Substitutions in a minibinder against sulfide dehydrogenase

The target is sulfide dehydrogenase from Sphingosinicellaceae.

Target sequence: MLRRHLGLLAMVFAASPALAAPNTAAFLRACEPRVPVASCGCMAGELAQGRTGQIALDAFRVIELPENQRQSAAVALANKYGAKLSEIKSVIDGSENLMNQAYERCK

Starting binder: LSARLKQVLRDNGLANVIPPASGEVDPEQQKVARANVKKAIAQIDSPDDLVAFAIYLGSPDMVGVLGEEVLIELADAASEKARAKRAELAQ

All structures and binding outcomes here are computed predictions, and none has been measured in an assay.

1. The first variant combines I55->W and G58->D in the binder's third helix. I55 packs against target S72, V75 and A76, and both I55 and G58 hydrogen-bond to S72 through their backbones. Introducing the pair sharply lowers predicted affinity. No reliable pose emerges, possibly because both larger side chains crowd a close approach to the target helix.

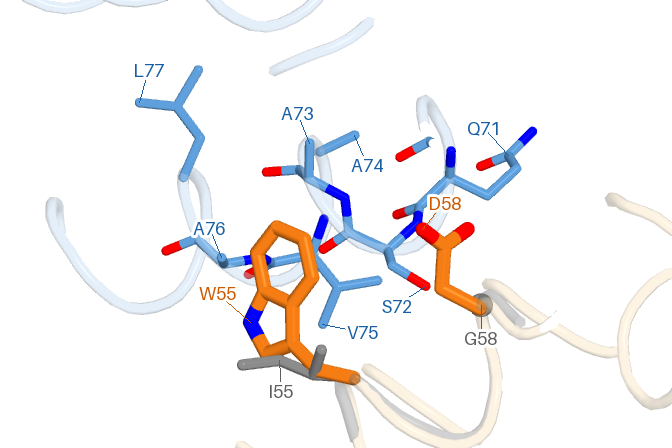
I55->W and G58->D overlaid on the earlier pose near target S72, V75 and A76, with old side chains gray, new ones orange and target residues blue. Only one of the repeated predictions is pictured each time, with dashes for its possible hydrogen bonds; the text follows the consensus of the predictions, so the two can differ.

2. I55->Q alone replaces the side chain lying against target S72, V75 and A76. Under this variant, interaction is predicted to be strongly disfavoured. The model cannot place the binder with confidence; a polar amide probably suits this largely nonpolar patch poorly.

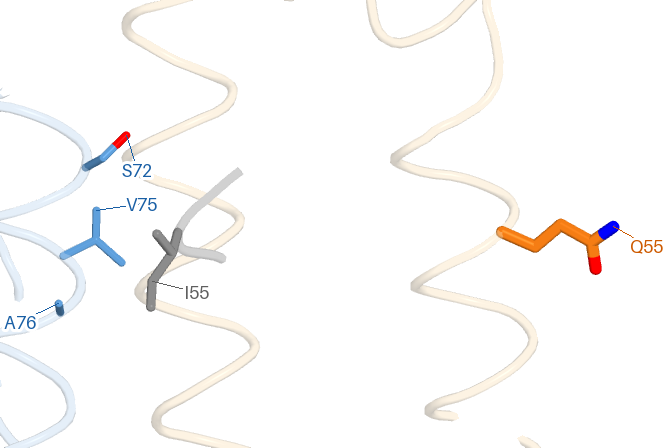
I55->Q overlaid on the earlier pose, with target S72, V75 and A76.

3. G58->P alters the glycine whose backbone bonds to target S72. It renders the binder much less potent in the prediction. Proline packs against target Q71 and S72, but the hydrogen bonds from binder positions 58 and 59 disappear, as do the I55 contact with S72 and the V63 contact with Q71. Its rigid ring and missing amide hydrogen likely disturb the end of the helix.

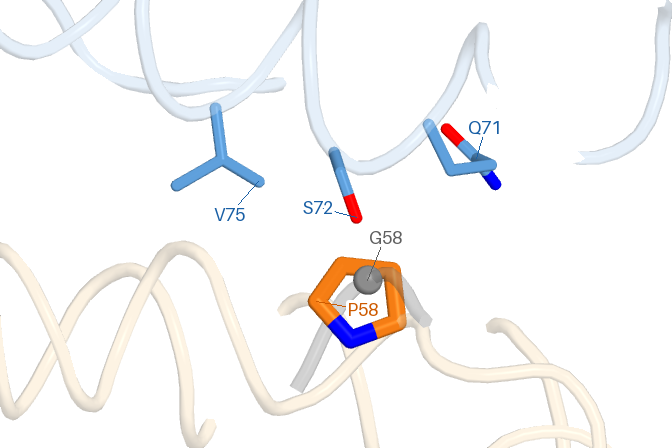
G58->P with target Q71, S72 and V75.

4. I55->L, at the target V75/A76 patch, is paired with S59->A, in a loop residue whose backbone bonds to target S72. The computed result: a far worse binder. No dependable pose remains, and although leucine may fit the patch differently, this variant cannot separate the two effects.

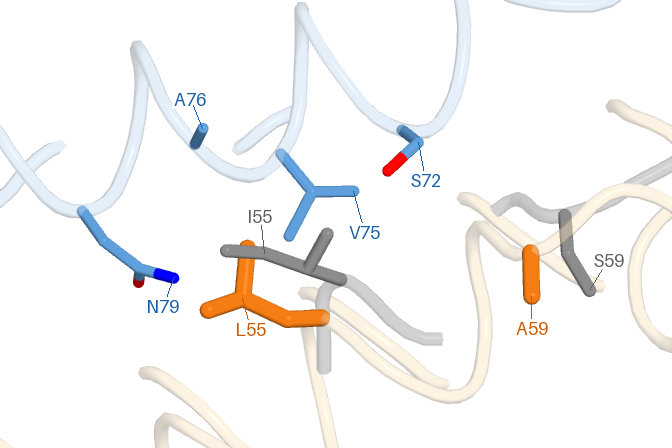
I55->L and S59->A with target S72, V75, A76 and N79.

5. I55->N accompanies L71->Y in the binder's fifth helix. I55 covers target V75 and A76, while L71 only grazes target Q71 and L85. Introducing both greatly reduces modelled affinity. The placement is uncertain. Asparagine may share glutamine's drawback at position 55, leaving the effect of tyrosine unknown.

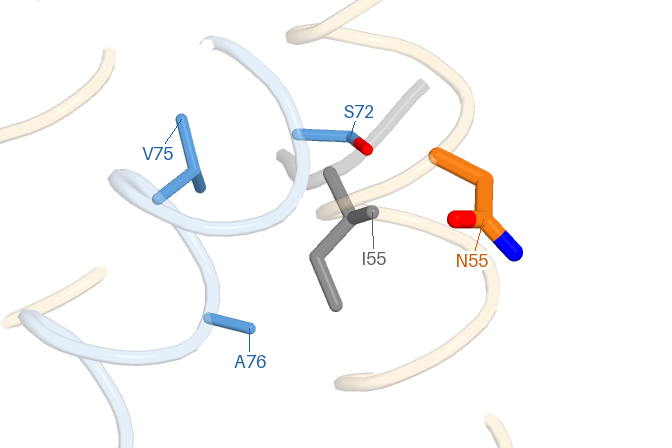
I55->N with target S72, V75 and A76.

6. A75->R replaces a fifth-helix alanine that rests against target V75. Interaction is expected to be heavily disfavoured under this variant. No credible pose is found, which suggests that a long, charged side chain cannot be accommodated beside the valine.

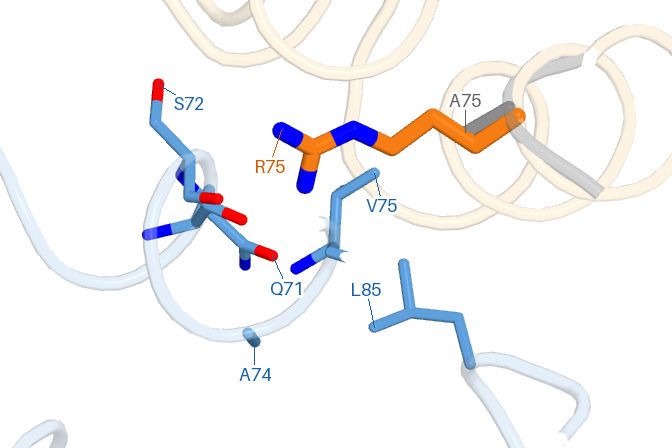
A75->R overlaid on the earlier pose, with target Q71, V75 and L85.

7. V63->I and E68->R change a fourth-helix valine touching target Q71 and a fifth-helix glutamate that forms a salt bridge with target K89. Together they render the binder far less potent in the model. I63 still touches Q71 and R68 hydrogen-bonds to it, but the salt bridge is gone, along with the backbone-to-backbone bond from G58 to target S72. Placing a positive charge near K89 may contribute, although neither substitution is tested alone.

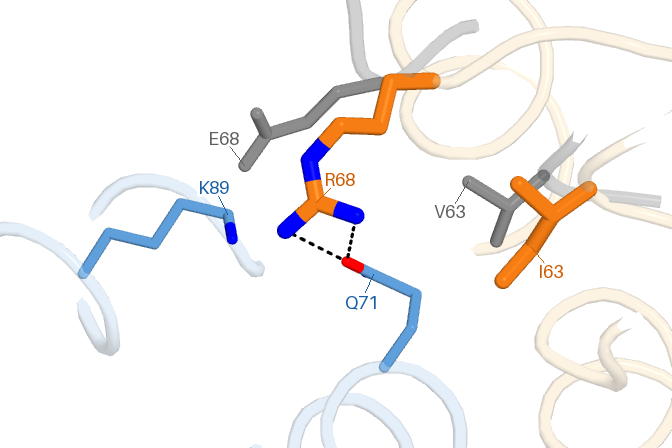
V63->I and E68->R with target Q71 and K89.

8. I55->V shortens the side chain on target V75 and A76, and R83->H replaces a fifth-helix arginine lying against target G82. The prediction: a much worse binder. With no trustworthy pose to inspect, reduced packing at either site is only a possible explanation.

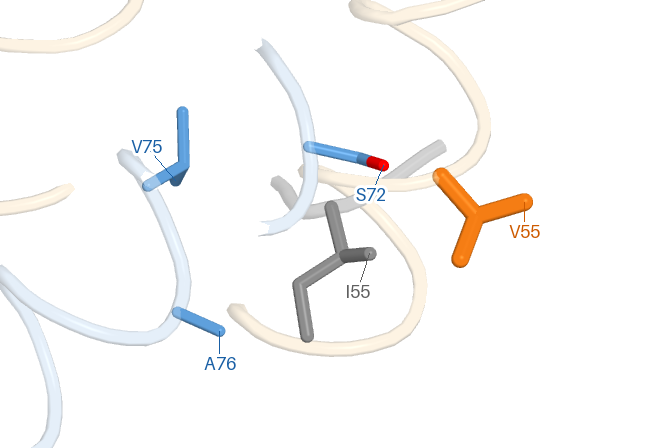
I55->V with target S72, V75 and A76.

9. S79->T and R83->S act one helical turn apart, where binder S79 hydrogen-bonds to target N79 and R83 touches target G82. Introducing them causes a large fall in predicted affinity. The pose is unresolved. Threonine keeps a hydroxyl but adds a branch, while serine gives up arginine's reach, and either could matter.

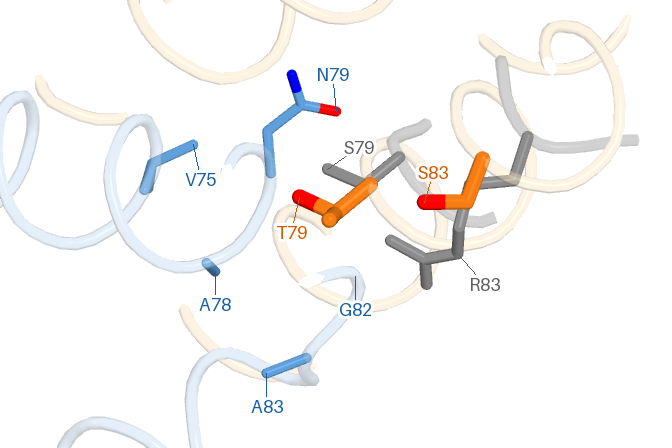
S79->T and R83->S with target N79, G82 and A83.

10. P60->F replaces the proline that begins the binder's fourth helix and contacts target N68. Under this variant, modelled interaction is strongly disfavoured. No pose is well supported. Proline may help set the start of this helix, and a large aromatic ring may fit poorly against the polar N68.

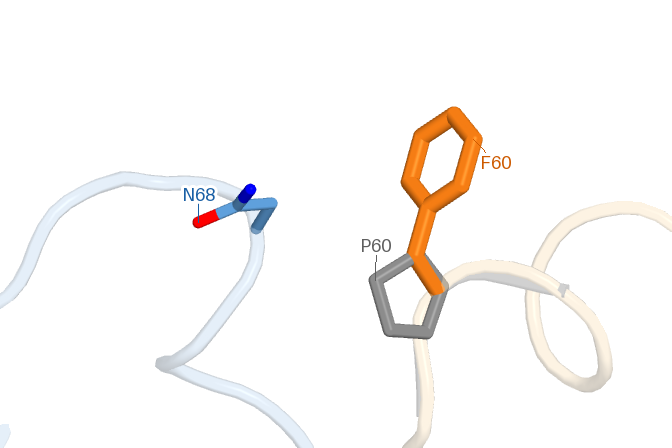
P60->F overlaid on the earlier pose, with target N68.

11. V51->S changes a third-helix valine that packs against target N79. It is predicted to render the binder much less potent. Serine makes only marginal contact with N79, the binder shifts, and G58 loses its backbone-to-backbone bond with target S72. The valine's nonpolar bulk probably helps hold the helix in position.

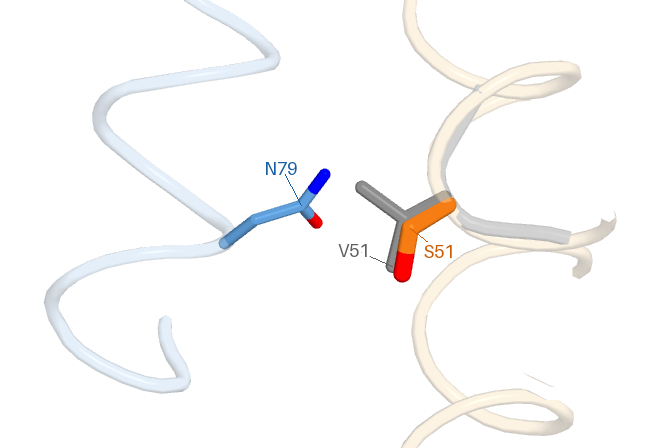
V51->S with target N79, the old binder overlaid on the new pose.

12. I72->F enlarges a fifth-helix residue that touches target L85. The computed outcome: a better binder. Phenylalanine retains L85 and also reaches target S86 and K89, while binder E68 loses its salt bridge to K89. Broader packing, perhaps including the hydrocarbon portion of the lysine, appears to outweigh that loss. This variant replaces the starting design as the running best.

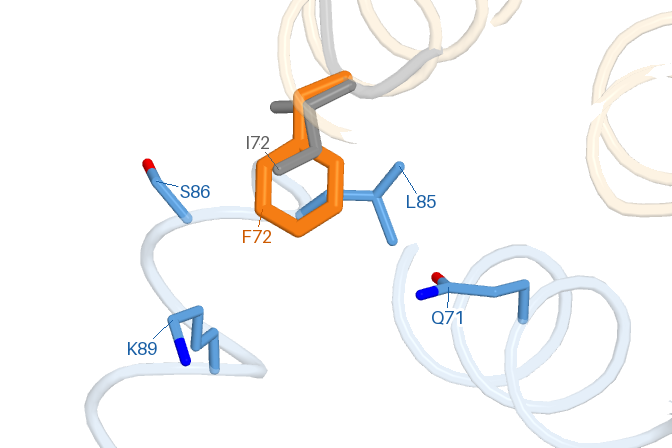
I72->F with target L85, S86 and K89.

13. A35->E and I55->L are added to the F72 design. A35, in the second helix, has no persistent target contact, whereas I55 meets target S72, V75 and A76. Introducing the pair lowers expected affinity substantially. E35 likewise makes no lasting contact. L55 keeps V75 and A76 but loses S72, backbone bonds from G58 and S59 to S72 are lost, and P60 leaves target N68. Leucine's different branching may displace this whole segment.

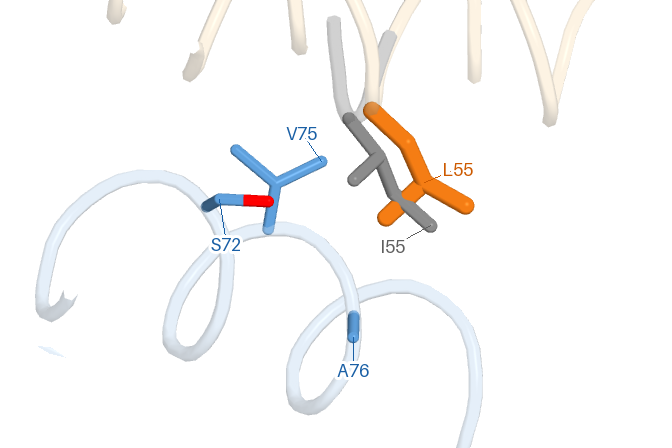
I55->L with target S72, V75 and A76.

14. I55->L is tested alone on the running best, again at target S72, V75 and A76. Interaction is predicted to be strongly disfavoured. No convincing pose results, so leucine is sufficient for a large loss. Since it matches isoleucine in size and nonpolar character, the position probably depends on precise shape.

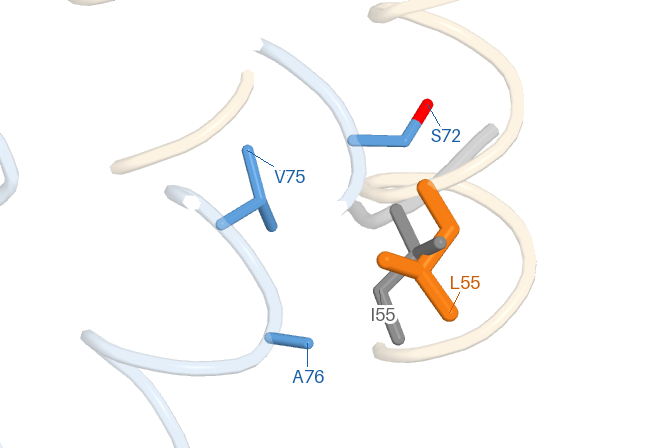
I55->L alone, with target S72, V75 and A76.

15. V51->I and R83->E modify the binder residues that touch target N79 and G82, respectively. They render the binder far less potent by prediction. The complex cannot be modelled confidently, so it is unclear whether the extra bulk at 51 or the charge reversal at 83 is responsible.

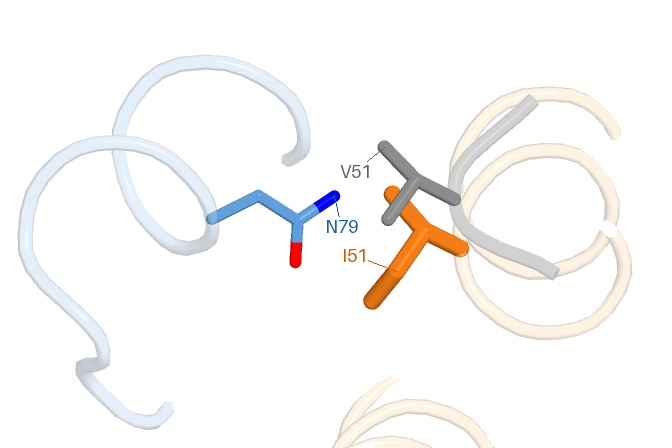
V51->I with target N79.

16. G58->Q adds a side chain where the binder backbone bonds to target S72. The modelled result: a far worse binder. No stable placement is identified. Together with the proline and aspartate variants, this suggests that the approach to S72 needs glycine's minimal size or its backbone freedom.

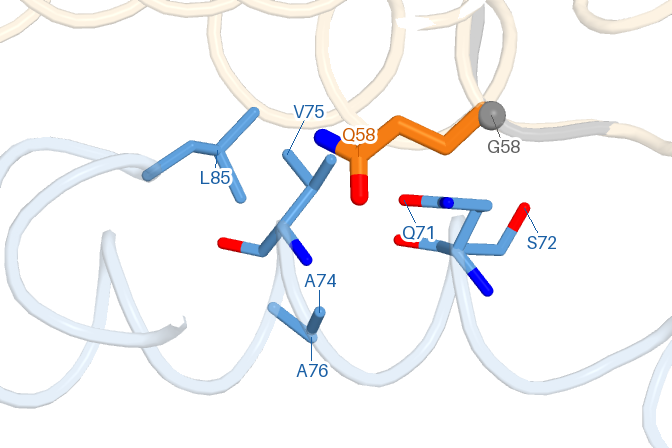
G58->Q overlaid on the earlier pose, with target Q71, S72 and V75.

17. A33->Y and L71->F change a second-helix alanine with no regular target contact and a leucine that, in the running best, packs against target Q71. Introducing both raises predicted affinity. F71 spans target Q71, V75 and L85, while binder A75 loses its contact with V75, and Y33 forms no persistent contact. Wider packing by F71 is the likelier explanation, though neither substitution is isolated. Both are carried forward.

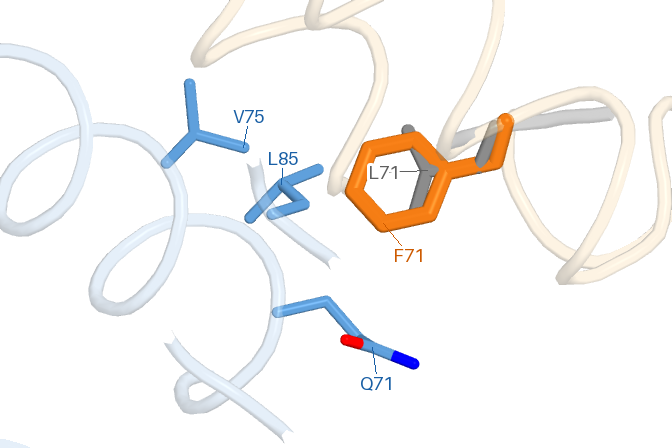
L71->F with target Q71, V75 and L85.

The best design overall carries A33->Y, L71->F and I72->F. It is predicted to bind far better than the starting design, with a confidently modelled interface.

Final binder: LSARLKQVLRDNGLANVIPPASGEVDPEQQKVYRANVKKAIAQIDSPDDLVAFAIYLGSPDMVGVLGEEVFFELADAASEKARAKRAELAQ

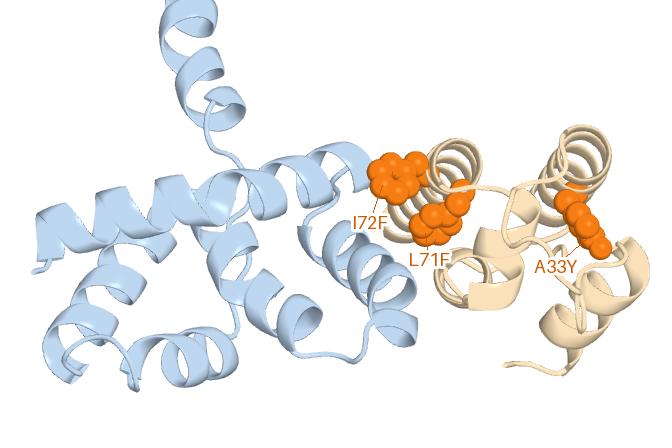
The final complex, with the target pale blue, the binder pale orange and side chains that differ from the start as orange spheres.

The predictions favour a binder that fits closely along the target helix from N68 to N79 and packs broadly around target L85. On the first surface, they favour isoleucine at binder position 55 against target S72, V75 and A76, and glycine at 58, with the backbones of 55, 58 and 59 bonding to S72. Binder V51 on target N79 and P60 on target N68 flank this core, and V63 touches target Q71.

On the second surface, the predictions favour large nonpolar rings: binder F72 against target L85 and K89 and, with less direct evidence, F71 against target Q71, V75 and L85. Binder D76 packs on target K84 and bonds to the L85 backbone, and E80 forms a salt bridge with K84, although neither position is varied. Binder S79 bonds to target N79 and R83 rests on target G82; both are changed only in pairs, each with a large predicted loss. The salt bridge from binder E68 to target K89 appears dispensable when F72 is present.

The predictions argue against replacing I55, even with leucine, or G58, and against serine at binder position 51, phenylalanine at 60 and arginine at 75.